The target was a DUF2795 domain-containing protein, or possibly one domain of it.

Target sequence: MSWCKVSSLSASVAKAFEGFPYPATKRRVLSRTRRIVVEGWKVGHFLKHALAKERYFGLREIMETLRVGLKGGGNGFSTGSPS

Starting nanobody binder, numbered sequentially along the chain: QVQLQESGGGLVQAGGSLRLSCAASGSISSEKLWTWYRQAPGKQREWVATMNEDGDTDYASSVEGRFTLSRDNAKNTVYLQMNSLKPEDTAVYYCNLIQRGRHYWGQGTQVTVSS

The predicted pose of the binder on its target:
Amino acid sequence: MSWCKVSSLSASVAKAFEGFPYPATKRRVLSRTRRIVVEGWKVGHFLKHALAKERYFGLREIMETLRVGLKGGGNGFSTGSPS
Amino acid sequence: QVQLQESGGGLVQAGGSLRLSCAASGSISSEKLWTWYRQAPGKQREWVATMNEDGDTDYASSVEGRFTLSRDNAKNTVYLQMNSLKPEDTAVYYCNLIQRGRHYWGQGTQVTVSS
């Protein structure tokens, strides 16, 4: 049994976004991710709720959104701060 | 604006069961995503299970068939029923709520499965 690793997730997402034209709307980003499944995780379903911006300028912004869930949100509580 | 409180962790023998709870308070949106993650010492945090506002669920391959998400909408609470526990399930389990692109996290609850 293997854990879902950040590197495996990163590789799958990076491959899906090869040649993807930026800047892109959230809708177009989500459309590209529709079929990405990494060890059971349907990445597009996660991103539907996690993508906070309406426009993305590169893969790095998308990858950071994914990493927040896997690396923790900075602290164990939310104070209502926008971040 | 949203606070999450996990509970239900503990020590259990392999083959046993535990039910984790995550109660949310504050301003809860109708469009939201509940996620459980877990993290063992020295390892990367692992996605475990996700439930959306419609009750649709997805599970990591390592837990499918053994873990079940459910919810009580009136209490803004989700539950993770963990059956047939294995030592490999030992971790701190974190509840996460996403709404409007913002993440809210609980403090984590320790689950320890002894052989």

All structures and outcomes here came from computation, and no affinity was measured.

The first candidate carried E53T in the binder's CDR2, and as a result predicted affinity was lost. Glu53 had hydrogen-bonded to the target's His49, whereas the threonine variant could not be placed reliably. Threonine's branched, uncharged side chain was probably a poor stand-in for a carboxylate. The starting sequence remained the working design.

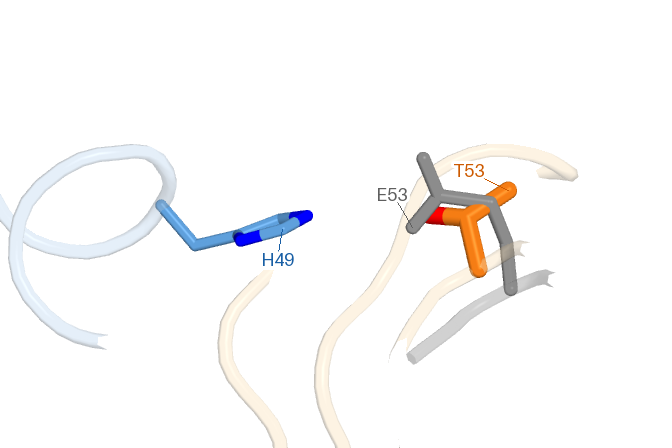
E53T laid onto the earlier pose near His49, with the old side chain gray, the new one orange and target residues blue. Dashes in these pictures mark polar contacts in a single prediction; a bond that most other predictions lack is treated as absent in the text.

D58S, also in CDR2, was flagged as a predicted affinity gain. Asp58 had formed a salt bridge with the target's Lys42. Ser58 still rested against that lysine and hydrogen-bonded to the backbone of neighboring Gly40. The pose shifted, bringing binder Tyr37 to target Gly69 and Gly72, and binder Asp56 to target His45. This closer fit apparently outweighed the salt bridge, and the candidate became the working design.

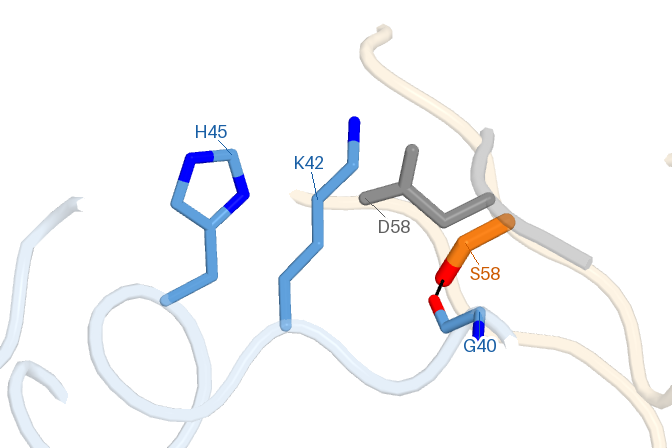
D58S with the target's Gly40, Lys42 and His45.

Under N52K, predicted binding was severely impaired. Asn52 in CDR2 had hydrogen-bonded to the target's His45, and with lysine no dependable pose emerged. A long, positive side chain probably suited neither the space nor a target surface already bearing lysines.

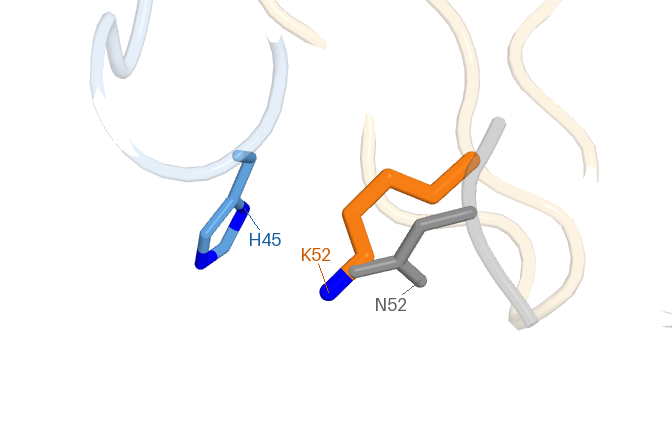
N52K beside the target's His45.

Following L33N in CDR1, the binder was predicted to bind far more weakly. Leu33 had lain against Phe46 and His49 on a target helix, while the asparagine variant had no trustworthy placement. Those rings likely needed a nonpolar partner, which an amide could not supply.

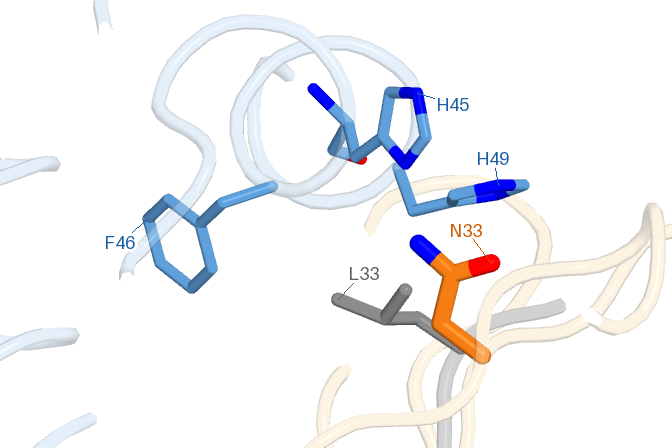
L33N laid onto the earlier pose, with the target's His45, Phe46 and His49.

With G101I in CDR3, predicted affinity was neither gained nor lost. Ile101 kept glycine's backbone hydrogen bond to the target's His49 and added contact with Ala52. Binder Glu31 and Trp47 picked up target Lys48 and Trp3, respectively, but binder Ile98 left target Ala50. The changes seemed to cancel, and the substitution was not kept.

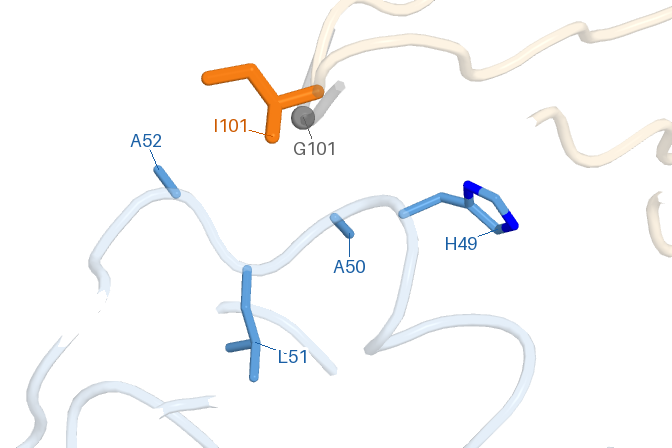
G101I with the target's His49, Ala50, Leu51 and Ala52.

The pair L33S and H103T was flagged for a large predicted affinity loss. Leu33 and CDR3's His103 had both leaned on the target's Phe46, and the variant gave no reliable pose. Two small polar residues may have left that ring poorly covered, though this candidate could not separate their effects.

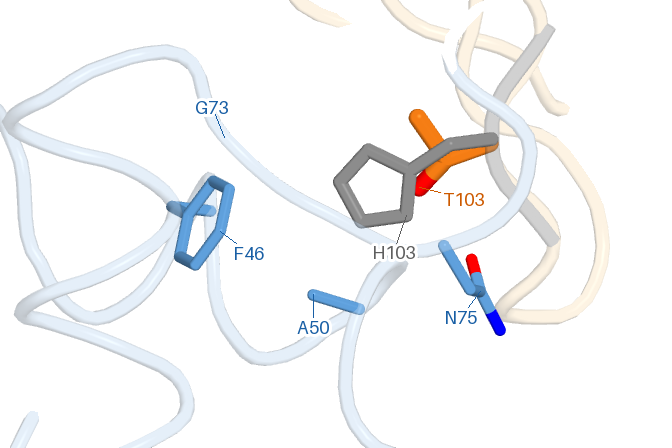
H103T laid onto the earlier pose, with the target's Phe46, Ala50, Gly73 and Asn75.

Under D56S together with H103L, modelled binding was badly impaired. Asp56 in CDR2 had touched the target's His45, and His103 its Phe46, but the new residues could not be located with confidence. The loss of the charge, the ring or both could have been responsible.

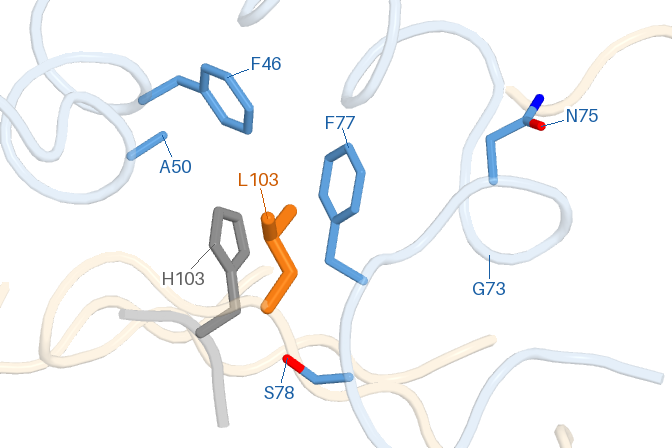
H103L among target residues including Phe46, Ala50 and Phe77.

Following H103N alone, the binder was expected to bind more weakly. Asn103 gave up histidine's contact with the target's Phe46 and only grazed Gly69. The pose moved: binder Leu33 reached target His45, but framework Tyr37 and Arg45 lost their hold around target Gly69 and Gly72. This suggested that the ring at position 103 had helped seat the binder.

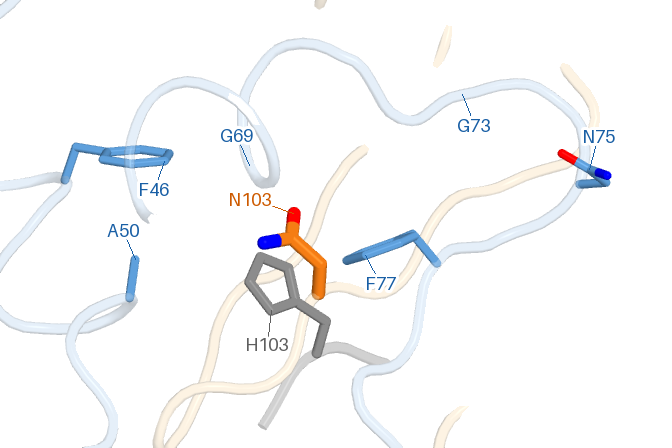
H103N with target residues including Phe46, Ala50 and Gly69.

N52D resulted in no real change in predicted affinity. Asp52 merely brushed the target's His45 and His49, without asparagine's hydrogen bond, and binder Leu33 and Tyr37 lost contact with target Phe46 and Gly72. The contacts did not explain why this cost so little, although aspartate, unlike lysine, preserved asparagine's size. Asn52 was retained.

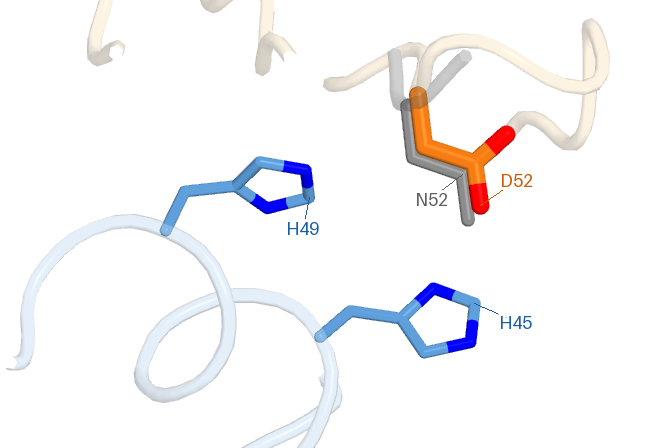
N52D with the target's His45 and His49.

H103F was flagged as a computed affinity gain. Where histidine had met only the target's Phe46, Phe103 also reached Ala50 and Val68. A larger, nonpolar ring plausibly filled this hydrophobic patch better, consistent with the setback from asparagine. The candidate became the working design, now carrying D58S and H103F.

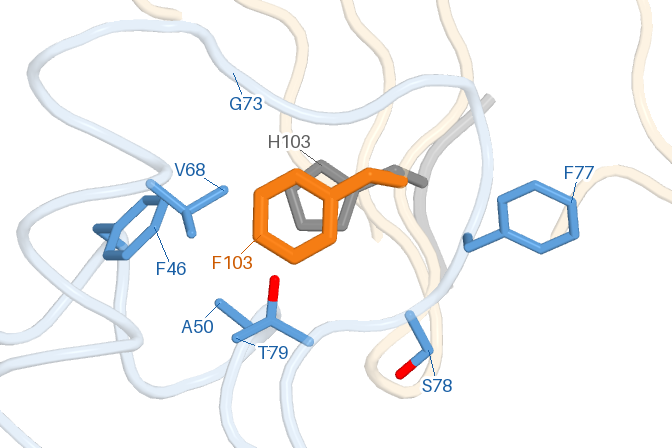
H103F with target residues including Phe46, Ala50 and Val68.

Predicted binding was preserved under Y59D in CDR2. Tyr59 had only skimmed the target's Glu39 and Gly40, and Asp59 made no lasting contact. Binder Phe103 gained target Gly69, while the binder's Ser58 lost its hydrogen bond and its framework loosened from target Gly72. Position 59 appeared peripheral, and tyrosine stayed.

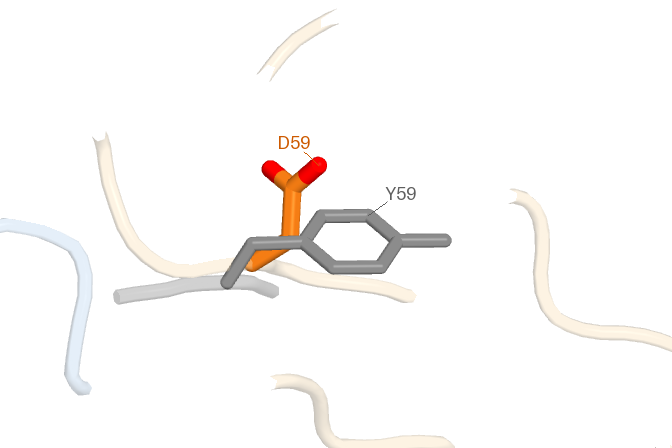
Y59D, with no target residue close enough to be drawn.

Following E53D and T57I, both in CDR2, the binder was predicted to bind more strongly. Asp53 kept the salt bridge that Glu53 had by then formed with the target's Lys48, and lay against His49 instead of hydrogen-bonding to it. Thr57 had scarcely reached target Lys42, and Ile57 had no persistent partner. As the pose shifted, binder Leu33 and Asn52 settled against target His45 and Asn52 hydrogen-bonded to His49, at the expense of framework contacts near target Gly69 and Gly72. The shorter acid may have drawn the loop closer, but neither substitution was tested alone. Both entered the working design.

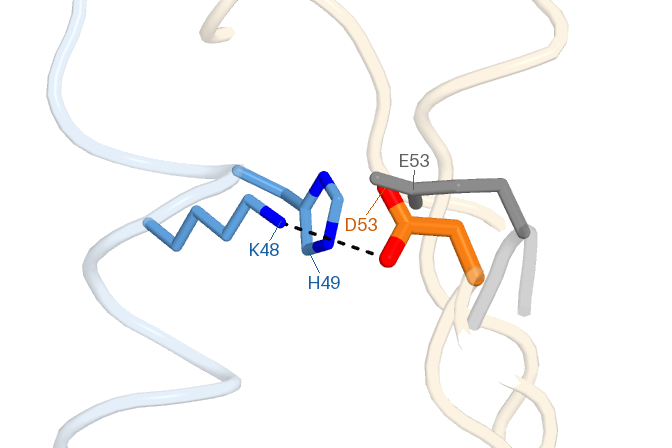
E53D with the target's Lys48 and His49.

As a result of L33Y combined with D53E, much of the predicted affinity was lost. The binder adopted a different pose, in which Tyr33 met the target's Trp41, Lys42 and His45 instead of leucine's His45, Phe46 and His49. Glu53 made no stable contact, so the Lys48 salt bridge was gone. Since earlier designs had accommodated Glu53, the bulky tyrosine was the likelier cause, though it was not isolated.

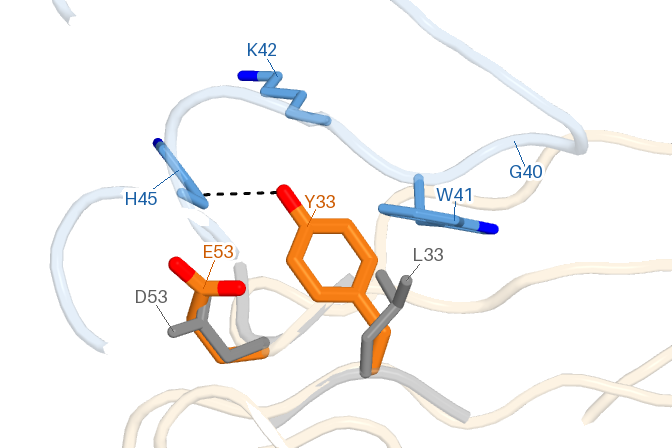
L33Y and D53E, with the old binder laid onto the new pose near the target's Gly40, Trp41, Lys42 and His45.

L33W was flagged for a steep drop in predicted affinity. Trp33 retained the target's His45 and Phe46 but lost His49, and the pose shifted. Binder Glu31 took up His49, while binder Asn52 lost its histidine contacts and framework Trp47 traded target Trp41 for the Glu39 backbone. Hydrophobicity alone was evidently insufficient, and the indole was probably too large.

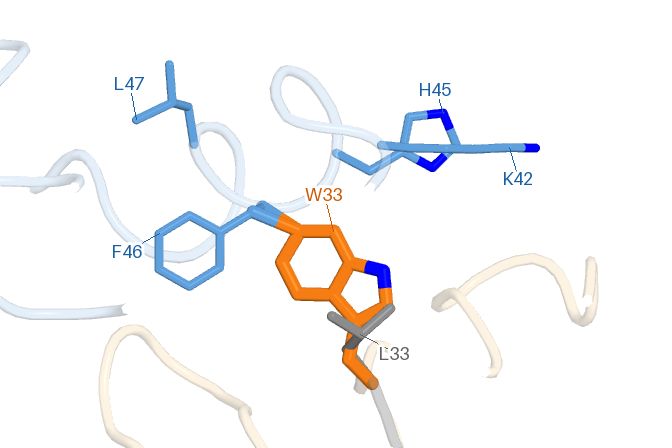
L33W, with the old binder laid onto the new pose near the target's Lys42, His45, Phe46 and Leu47.

Under D53A plus S58F, computed binding was heavily impaired, and no credible pose was found. Alanine removed the acid that had paired with the target's Lys48. Phenylalanine put a large ring where Ser58 had been lightly touching target Gly40 and Lys42. Lost attraction or crowding could each have accounted for the result.

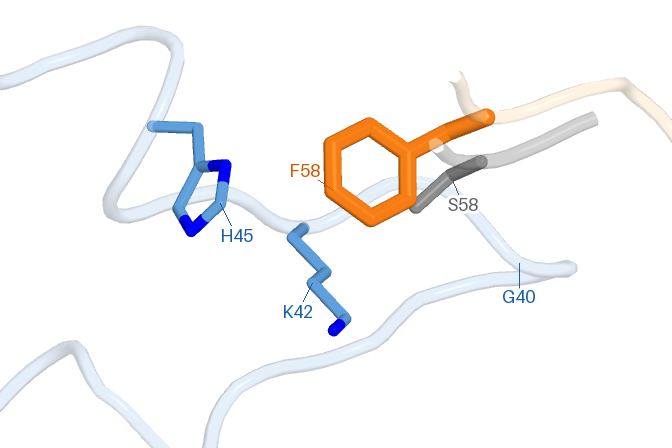
S58F with the target's Gly40, Lys42 and His45.

Following D53E with D56R, the binder was predicted to bind much more weakly. Glu53 still paired with the target's Lys48 and hydrogen-bonded to His49. Asp56, however, had been salt-bridged to target Lys42 and resting on His45, and Arg56 held neither. Binder Leu33 and Asn52 also lost packing against that helix. A positive charge facing Lys42 was the more plausible cause, although the substitutions came together.

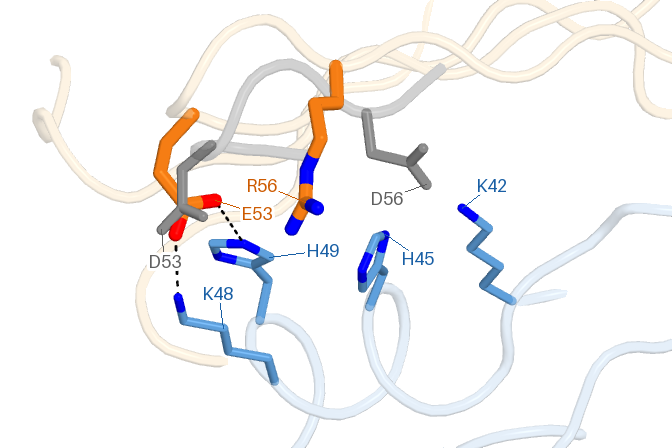
D53E and D56R with the target's Lys42, His45, Lys48 and His49.

L33S on its own resulted in a large loss of predicted affinity. Ser33 lost the target's Phe46 and barely reached His45 and His49. Binder Asp53 and Asp56 gained hydrogen bonds to those histidines, but binder Asn52 lost its bond to His49 and Phe103 slipped from target Val68. The new polar contacts apparently could not replace leucine's nonpolar bulk, and the working design stood.

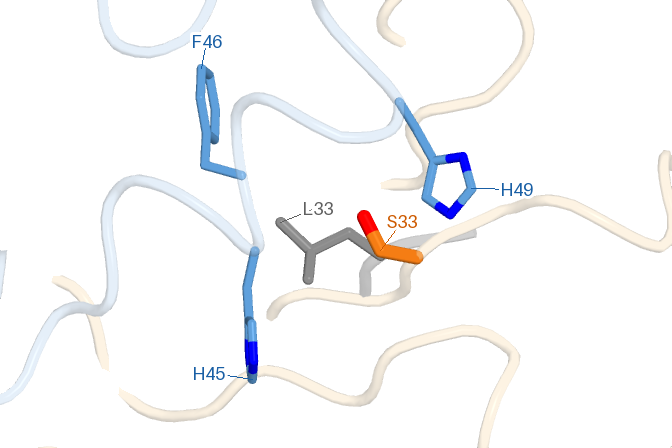
L33S with the target's His45, Phe46 and His49.

The best design overall carried E53D, T57I, D58S and H103F. It was predicted to bind far better than the start, with moderate confidence in its modelled interface.

Final sequence: QVQLQESGGGLVQAGGSLRLSCAASGSISSEKLWTWYRQAPGKQREWVATMNDDGDISYASSVEGRFTLSRDNAKNTVYLQMNSLKPEDTAVYYCNLIQRGRFYWGQGTQVTVSS

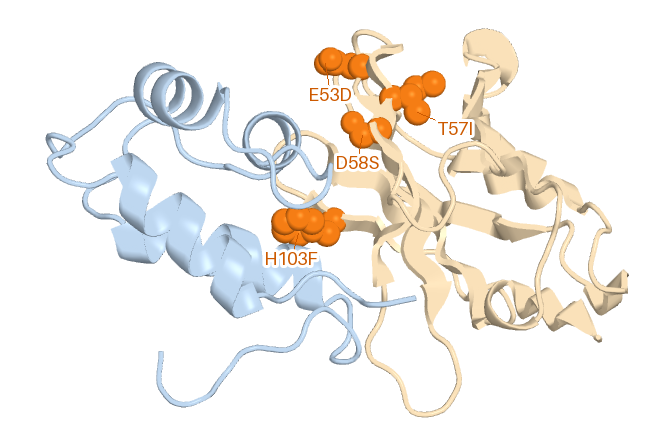
The final complex, with the target pale blue, the binder pale orange and side chains that differ from the start as orange spheres.

The predictions favored a binder that covered the target's helical His45, Phe46 and His49 with a medium-sized aliphatic residue at position 33, where leucine beat both smaller polar and larger aromatic replacements. They favored a nonpolar ring at binder position 103, against target Phe46, Ala50, Val68 and Gly69, with binder Ile98 alongside. The binder's backbone at 101 bonded to target His49, and framework Arg45, Trp47 and Trp105 held the flanks.

In CDR2, the predictions favored a short polar residue at 52 beside the target's histidines, aspartates at 53 and 56 facing target Lys48 and Lys42, and a small serine at 58, though the evidence for the aspartates came largely from paired substitutions. Binder positions 59 and 101 tolerated the changes tried. They argued against resizing Leu33, removing the ring at 103, stripping CDR2 of those acids, or adding positive charge near the target's lysines.